# A minibinder against an FCB group peptidyl-prolyl cis-trans isomerase

The surface covered by the binder ran along a helix near the target's N-terminus, where exposed hydrophobic side chains lie among lysines and asparagines, and continued onto a neighbouring tyrosine-rich patch. The target was a peptidyl-prolyl cis-trans isomerase from the FCB group of bacteria, and the binder was a 64-residue miniprotein.

Target sequence: MKPLFLILLLSLLFQFCTDAQPRKPINKSKTSFLNNSAQRNKALLAREESLLKMAAEQDSAFSFQLTATGFLYAYQHVENSESPLPVKGEKVKFEYQIETLDQKVLYSRSTLGVTEYAIDEEDFLPALREGLRLMREGDIVVFLFPSYLCYGYQGDGDKIKINQPLRFTIWRLPIS

Starting binder sequence: VKTLYDFSKEDRKKLKDIMEEYDRKQPGKPPSKEIREKVEKVFKKNLGPYYKQQFLNFMHDYFG

In silico complex, binder last:
Amino acid sequence: MKPLFLILLLSLLFQFCTDAQPRKPINKSKTSFLNNSAQRNKALLAREESLLKMAAEQDSAFSFQLTATGFLYAYQHVENSESPLPVKGEKVKFEYQIETLDQKVLYSRSTLGVTEYAIDEEDFLPALREGLRLMREGDIVVFLFPSYLCYGYQGDGDKIKINQPLRFTIWRLPIS
Amino acid sequence: VKTLYDFSKEDRKKLKDIMEEYDRKQPGKPPSKEIREKVEKVFKKNLGPYYKQQFLNFMHDYFG
Repeated sequence: MKPLFLILLLSLLFQFCTDAQPRKPINKSKTSFLNNSAQRNKALLAREESLLKMAAEQDSAFSFQLTATGFLYAYQHVENSESPLPVKGEKVKFEYQIETLDQKVLYSRSTLGVTEYAIDEEDFLPALREGLRLMREGDIVVFLFPSYLCYGYQGDGDKIKINQPLRFTIWRLPIS
Repeated sequence: VKTLYDFSKEDRKKLKDIMEEYDRKQPGKPPSKEIREKVEKVFKKNLGPYYKQQFLNFMHDYFG
């Protein structure tokens, strides 16, 4: 009467203990993790886009333009609109300032000093790489950058916090 | 802007396979260079040159 039932019950328990239980929860957990991670990143990007838009609307000094990359910019000064935009590998000099979106200075122009850079060098802060592509010599441009182009999740371990969108001002200097 | 939400079905499966490999070989330890490089390749393929921050977030969130 009961030996077949006991054998069937024992084989179900053995099968669950050896293969199905540890792998099935792990596989479902990984699918949930990827879906949750994707939603968190999407929500983060949406919140930052809203913050950048609000900062641009509140800044009466400038009319910001949105880029396909997801940052906004406005020319504070155009030195010569007939000068060429920089090309890949061109050496440029610039200074910059980093502020919160509500214009509190985090790093001043004098603290950061003059930086030399070759256009489109990959080992460089993406915000600066993107911004400098838009600037002719002598230009001054104000940028509103999402955090993923700056210091992202980690911040800089100092004045720039985790997931902090930033306002940059960049001064393109003469080479000579 | 693209996120992990926009990865192809095939590349999301590839990430799951890498996560399973890590869980079998290195549970509770920092991921090997090989594991890190496999994940990074998937992120760079799907997100382009500005993949780094989302990749680092993923690595921190899953691998520690």

Nothing was measured at the bench: every structure and every effect described here was computed. Each round made replacements in the working design, meaning the best binder up to that point, and was judged against it.

## The tyrosine patch and its surroundings

Round 1 tried Gln53Val+Gln54Thr in the binder's third helix, and predicted binding was weaker. Gln53 had rested against target Tyr148 and Gly152 and hydrogen-bonded to the backbone of Tyr153, while Gln54 only grazed target Asn41. The variant could not be placed reliably. Valine cannot make that hydrogen bond, and both new residues are β-branched and poorly suited to helices, so either feature may have mattered.

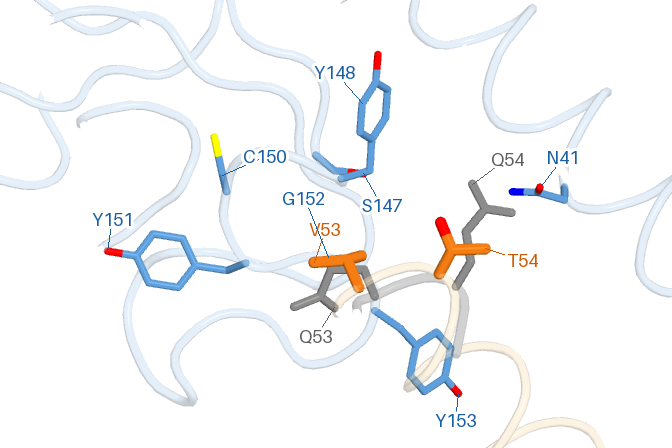
Gln53Val+Gln54Thr near target Asn41, Tyr148 and Tyr153, with old side chains in gray, new ones in orange and target residues in blue. Throughout, dashed lines are the polar contacts of just the one model drawn; a bond that most other predictions lack is treated as absent in the text.

With Met19Gln+Tyr50Phe in round 2, the modelled interface deteriorated sharply. Met19, in the binder's first helix, had covered target Lys30, Phe33 and Leu34. Tyr50, in a binder loop, had nestled among target Thr69, Pro126, Glu130 and Leu149, hydrogen-bonding to Glu130. No dependable binding mode emerged, perhaps because a hydrophobic contact turned polar, the tyrosine hydroxyl disappeared, or both.

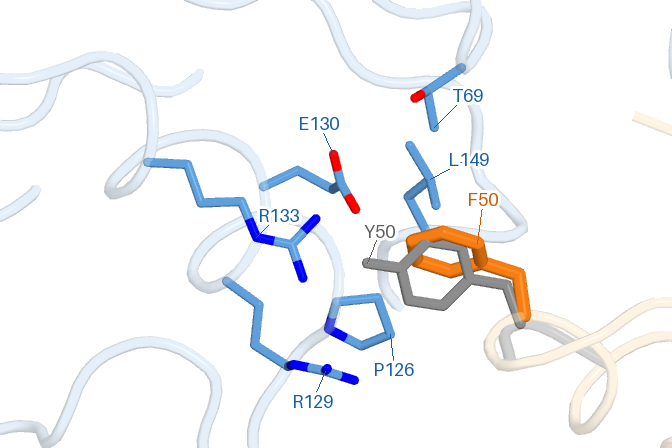
Tyr50Phe, overlaid on the earlier pose, among target Thr69, Pro126, Glu130 and Leu149.

Round 3 introduced Val1Met+Asn57Gln, and predicted binding became much stronger, making this the working design. At the binder's N-terminus, methionine kept valine's contacts with target Leu45 and Tyr148 and also reached Leu149. Gln57, in the third helix, lay against target Tyr153 as asparagine had. Longer hydrophobic reach is a plausible explanation, but neither replacement was tested alone. The gain came despite the loss of a hydrogen bond between binder Tyr62 and target Lys30.

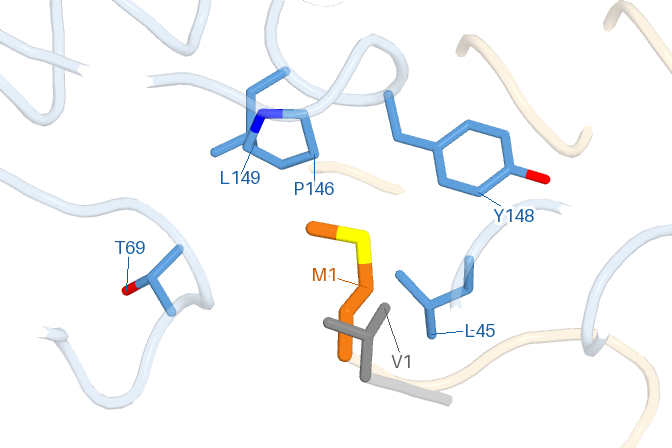
Val1Met beside target Leu45, Tyr148 and Leu149.

Tyr50Asp+Tyr62Val, in round 4, left predicted binding far weaker. It removed the binder rings that had met target Pro126, Glu130 and Leu149 at one site and Phe33 at the other, and the resulting arrangement was uncertain. Lost packing probably contributed, as might placing a negative aspartate near target Glu130.

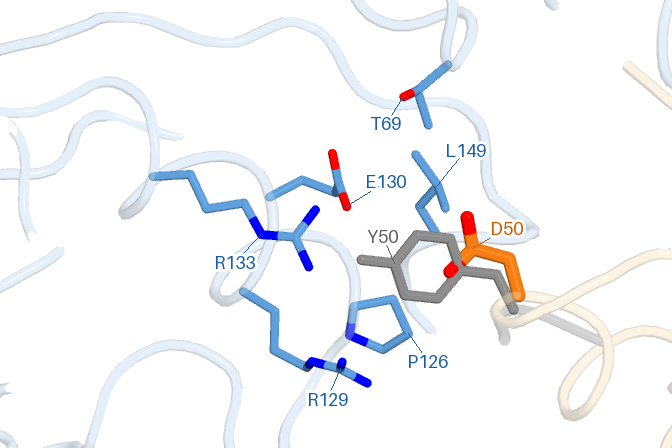
Tyr50Asp, overlaid on the earlier pose, near target Pro126, Glu130 and Leu149.

## Along the target helix

In round 5, Thr3Trp made the modelled interface deteriorate greatly. Tryptophan touched the same target residues as threonine, Asn41 and Leu45, but binder Met1 lost target Leu45 and binder Leu15 lost target Leu34. The bulky ring seems to have disturbed the seating of the N-terminal loop without finding a new partner.

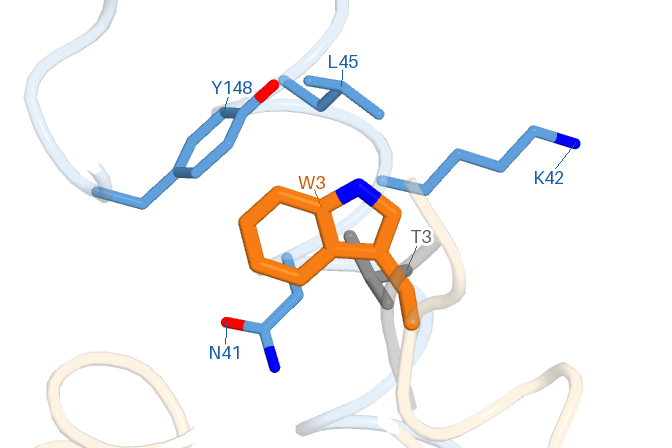
Thr3Trp beside target Asn41, Lys42 and Leu45.

Round 6 combined Lys13Asp+Asp23Glu in the first helix and gave weaker predicted binding. Binder position 13 had no consistent target contact with either side chain. Asp23 had formed a salt bridge with target Lys30, whereas glutamate merely leaned against it. The extra methylene may have misplaced the charge, although aspartate at 13 could also have destabilized the helix.

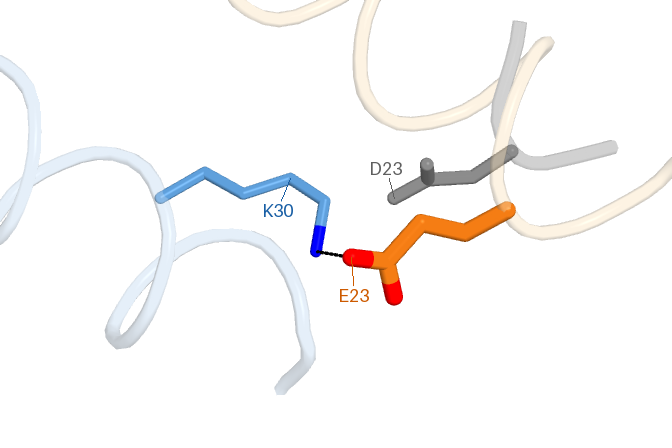
Asp23Glu next to target Lys30.

Leu4Trp followed in round 7, with much weaker predicted binding. Leucine in this binder loop had fitted against the small target residues Ser37 and Ala38. Tryptophan kept both, hydrogen-bonded to Ser37 and reached Asn41, which binder Thr3 no longer touched. The added contacts do not account for the result, though crowding might.

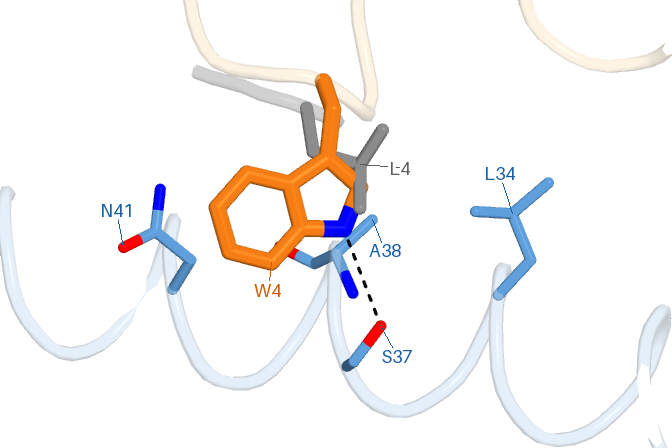
Leu4Trp against target Ser37, Ala38 and Asn41.

Round 8 tested Glu20Trp+Tyr62Phe, and the modelled interface deteriorated severely. Binder Glu20 had lain along target Lys30, and Tyr62 against target Phe33, but the variant had no trustworthy placement. Tyr62 made no hydrogen bond to the target in the working design at this stage, so the missing hydroxyl is not an obvious cause. Bulk at position 20 is another candidate.

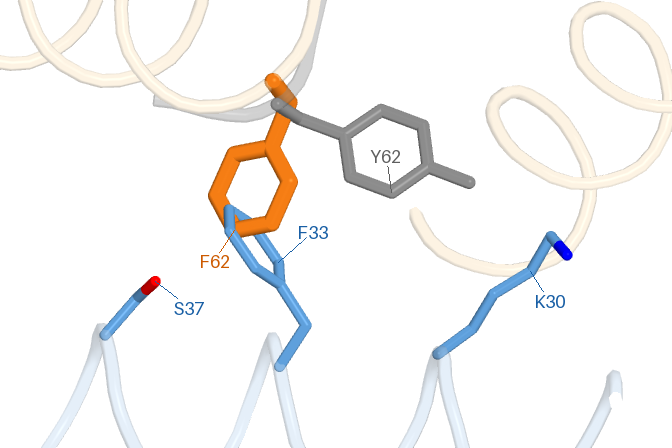
Tyr62Phe, overlaid on the earlier pose, near target Lys30, Phe33 and Ser37.

With Glu20Ile in round 9, the modelled interface improved, and the replacement was carried forward. Isoleucine kept the first helix's contact with target Lys30. Elsewhere, binder Tyr62 regained its hydrogen bond to that lysine, and binder Gln57 formed one to target Tyr148. Much of a lysine side chain is hydrocarbon, so an aliphatic neighbour may suit it well when Asp23 already pairs with its charge.

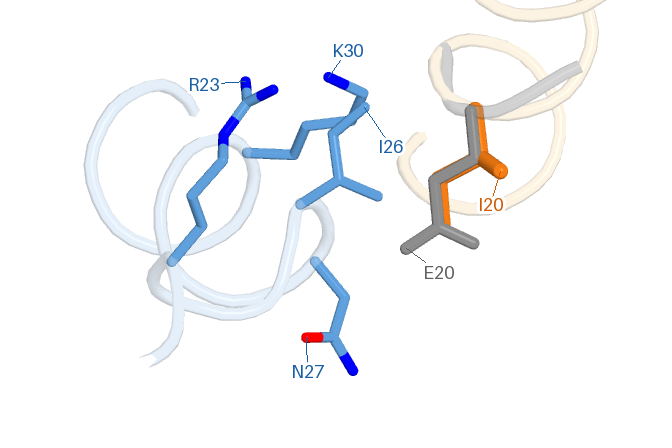
Glu20Ile near target Ile26, Asn27 and Lys30.

## Polar contacts at target Thr31 and Tyr153

Round 10 brought Lys16Glu+Gln53Asp and stronger predicted binding, and both replacements entered the working design. Glu16, in the first helix, preserved the hydrogen bond to target Thr31 and the contact with Lys30, while trading Asn27 for Leu34. Asp53 hydrogen-bonded to the backbone of target Tyr153, which Gln53 had by then ceased to do. Binder Arg12 also gained a bond to the backbone of target Thr31. These bonds, or reduced repulsion near target Lys30, could explain the gain, but the shares cannot be separated.

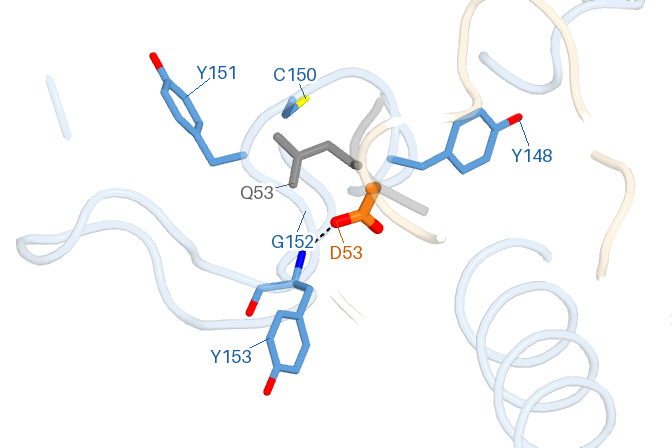
Gln53Asp beside target Tyr148, Gly152 and Tyr153.

After Arg12Lys+Glu16Asp in round 11, predicted binding was far weaker. Arg12 had hydrogen-bonded to target Asn35 and the Thr31 backbone, whereas lysine only brushed Leu34. The shorter Asp16 left target Thr31 and Leu34 and bonded to Ser29 and the Lys30 backbone instead. Both charges were conserved, which suggests that reach and hydrogen-bond geometry mattered here.

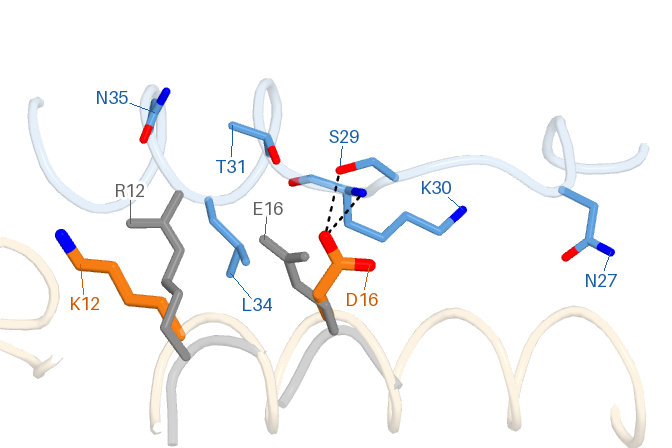
Arg12Lys+Glu16Asp along target Ser29, Lys30, Thr31, Leu34 and Asn35.

Round 12 made Tyr5Leu+Asp53Leu, and the modelled interface deteriorated markedly. In the binder's N-terminal loop, Leu5 retained target Ala38 and Lys42 but lost Gln39. Leu53 stayed against target Tyr148 and Gly152 but could not bond to the Tyr153 backbone. Together with round 1, this points to a preference for a polar residue at 53, although each case involved a second replacement.

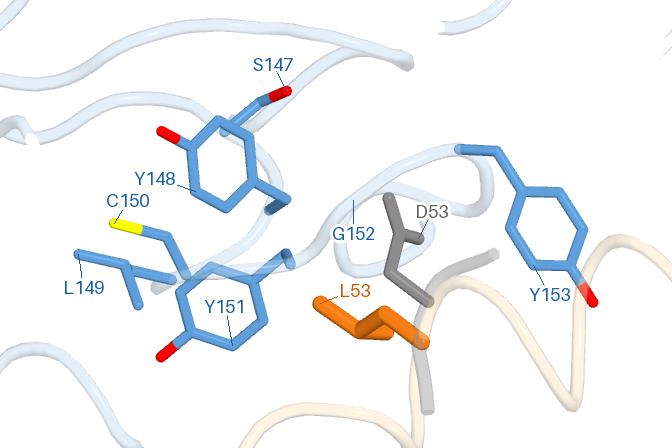
Asp53Leu near target Tyr148, Gly152 and Tyr153.

## The hydrophobic centre and the rim

Leu15Val+Tyr62Trp, in round 13, produced much weaker predicted binding. Valine in the first helix scarcely reached target Leu34, where leucine had sat snugly. Trp62 still covered target Lys30 and Phe33, but now bonded to Lys30 through its backbone. Binder Arg12 and Glu16 both lost their bonds to target Thr31, suggesting that altered packing had shifted the first helix.

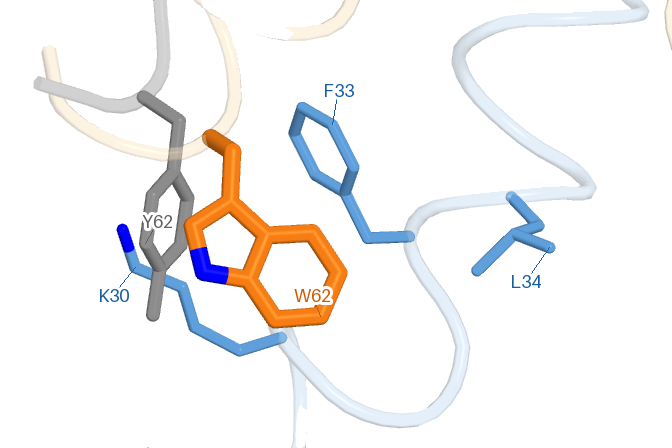
Tyr62Trp against target Lys30, Phe33 and Leu34.

In round 14, Met1Arg+Ile20Thr weakened predicted binding. Arginine maintained methionine's contacts with target Leu45 and Tyr148, though it brought a charge to a largely nonpolar spot. Ile20 had by now spanned target Ile26, Asn27 and Lys30, whereas threonine made only glancing contact with Lys30. That loss is the more visible explanation, but it was not isolated.

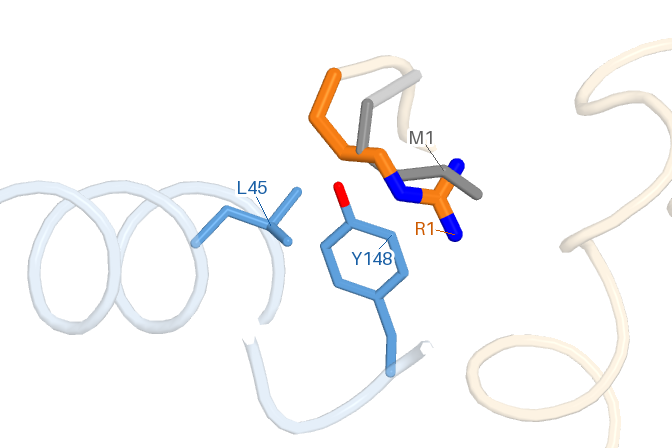
Met1Arg beside target Leu45 and Tyr148.

Round 15 placed Leu56Ser+His60Asn in the third helix, and the modelled interface deteriorated steeply. His60 had both rested on and hydrogen-bonded to target Tyr153, while Leu56 hardly met target Gln154. The variant's position on the target was unresolved. Losing the histidine ring could have loosened this edge, and serine might have made the binder's own helix less stable.

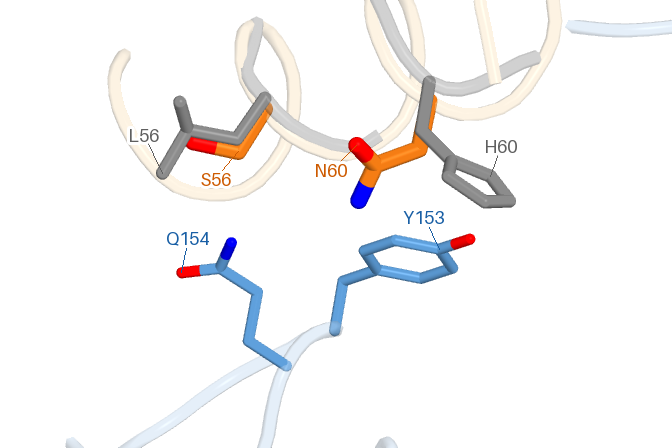
Leu56Ser+His60Asn, overlaid on the earlier pose, near target Tyr153 and Gln154.

With Glu16Ala+Asp61Ala in round 16, predicted binding was far weaker, and no convincing complex was obtained. Alanine could not supply Glu16's hydrogen bond to target Thr31 and offered less surface to Lys30 and Leu34. Asp61, in the third helix, had only skimmed target Phe33 and Tyr153. Position 16 is therefore the likelier cause, though removing two acids near a lysine-rich helix may also have counted.

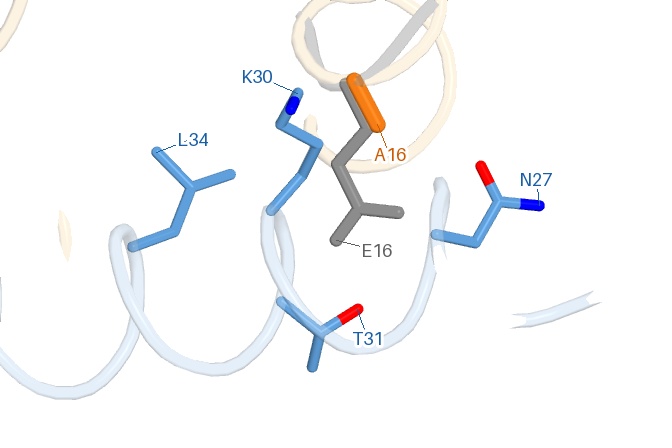
Glu16Ala, overlaid on the earlier pose, near target Lys30, Thr31 and Leu34.

Round 17 paired Leu4Ser+Tyr62Thr, and the modelled interface deteriorated heavily. Serine gave up leucine's close fit against target Ser37 and Ala38, and neighbouring binder Tyr5 lost target Gln39 and Lys42. Thr62 kept target Phe33 but neither touched nor bonded to Lys30. Both side chains were probably too short for their sites.

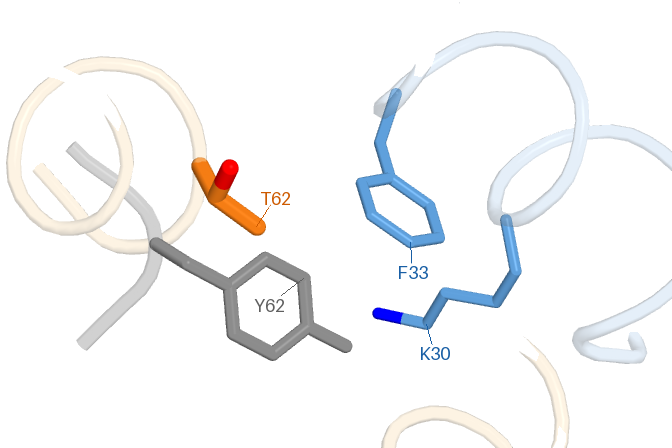
Tyr62Thr near target Lys30 and Phe33.

Leu15Phe, in round 18, made predicted binding much weaker. Binder Leu15 had contacted target Leu34, and with phenylalanine the binder could not be docked with any certainty. Since hydrophobicity was preserved, the larger, rigid ring presumably did not fit the space.

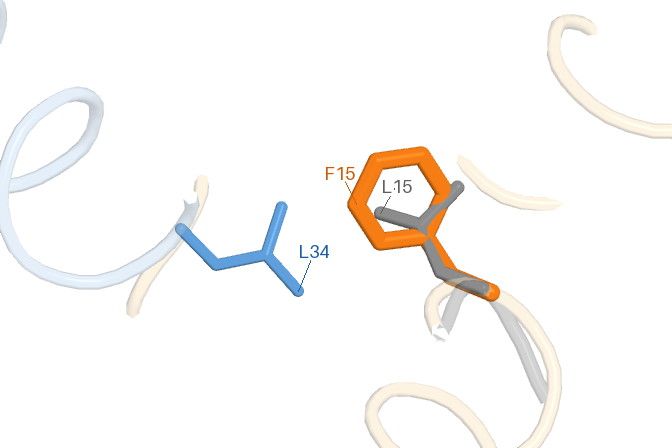
Leu15Phe, overlaid on the earlier pose, beside target Leu34.

Round 19 tried Leu4Val, and the modelled interface deteriorated. Where leucine had lain against target Ser37 and Ala38, valine made only faint contact with Leu34 and Ala38. Alongside the tryptophan and serine variants, this suggests a site matched to leucine's length and shape.

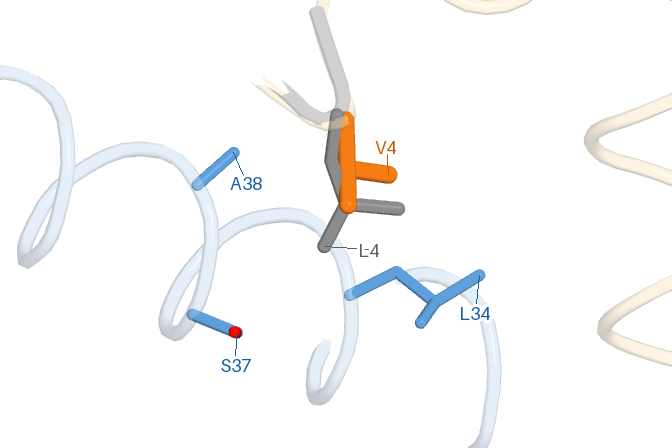
Leu4Val near target Leu34, Ser37 and Ala38.

## The whole interface

The best design overall was the working design from round 10, carrying Val1Met+Lys16Glu+Glu20Ile+Gln53Asp+Asn57Gln. Its predicted binding was much stronger than that of the starting binder, and its interface was modelled with confidence.

Final binder sequence: MKTLYDFSKEDRKKLEDIMIEYDRKQPGKPPSKEIREKVEKVFKKNLGPYYKDQFLQFMHDYFG

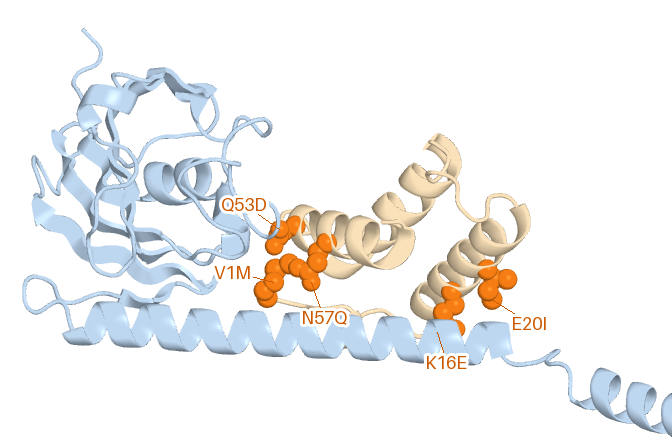
The whole final complex, with the target in pale blue, the binder in pale orange and side chains that differ from the start as orange spheres.

Along the target helix, the predictions favored medium-sized hydrophobic side chains on the binder: Leu4 over target Ser37 and Ala38, Leu15 on Leu34, and Ile20 beside Lys30. Single replacements supported these choices, as they did threonine over tryptophan at position 3. Binder Met19, Phe58 and Tyr62 covered target Phe33, although Phe58 was never varied and the other two changed only in pairs.

The remaining preferences also rested on paired replacements. The predictions favored polar groups of suitable reach, with binder Arg12 and Glu16 at target Thr31, Asp23 at Lys30, and Asp53 and His60 at Tyr153. They also favored binder Tyr50 bonded to target Glu130, and binder Met1 and Gln57 together at the tyrosine patch. They argued against tryptophan at binder positions 3 and 4, phenylalanine at 15, shortening Leu4 or Leu15, a nonpolar residue at 53, and replacing Tyr50 or Tyr62. Even replacements that kept a charge appeared risky when they changed its reach.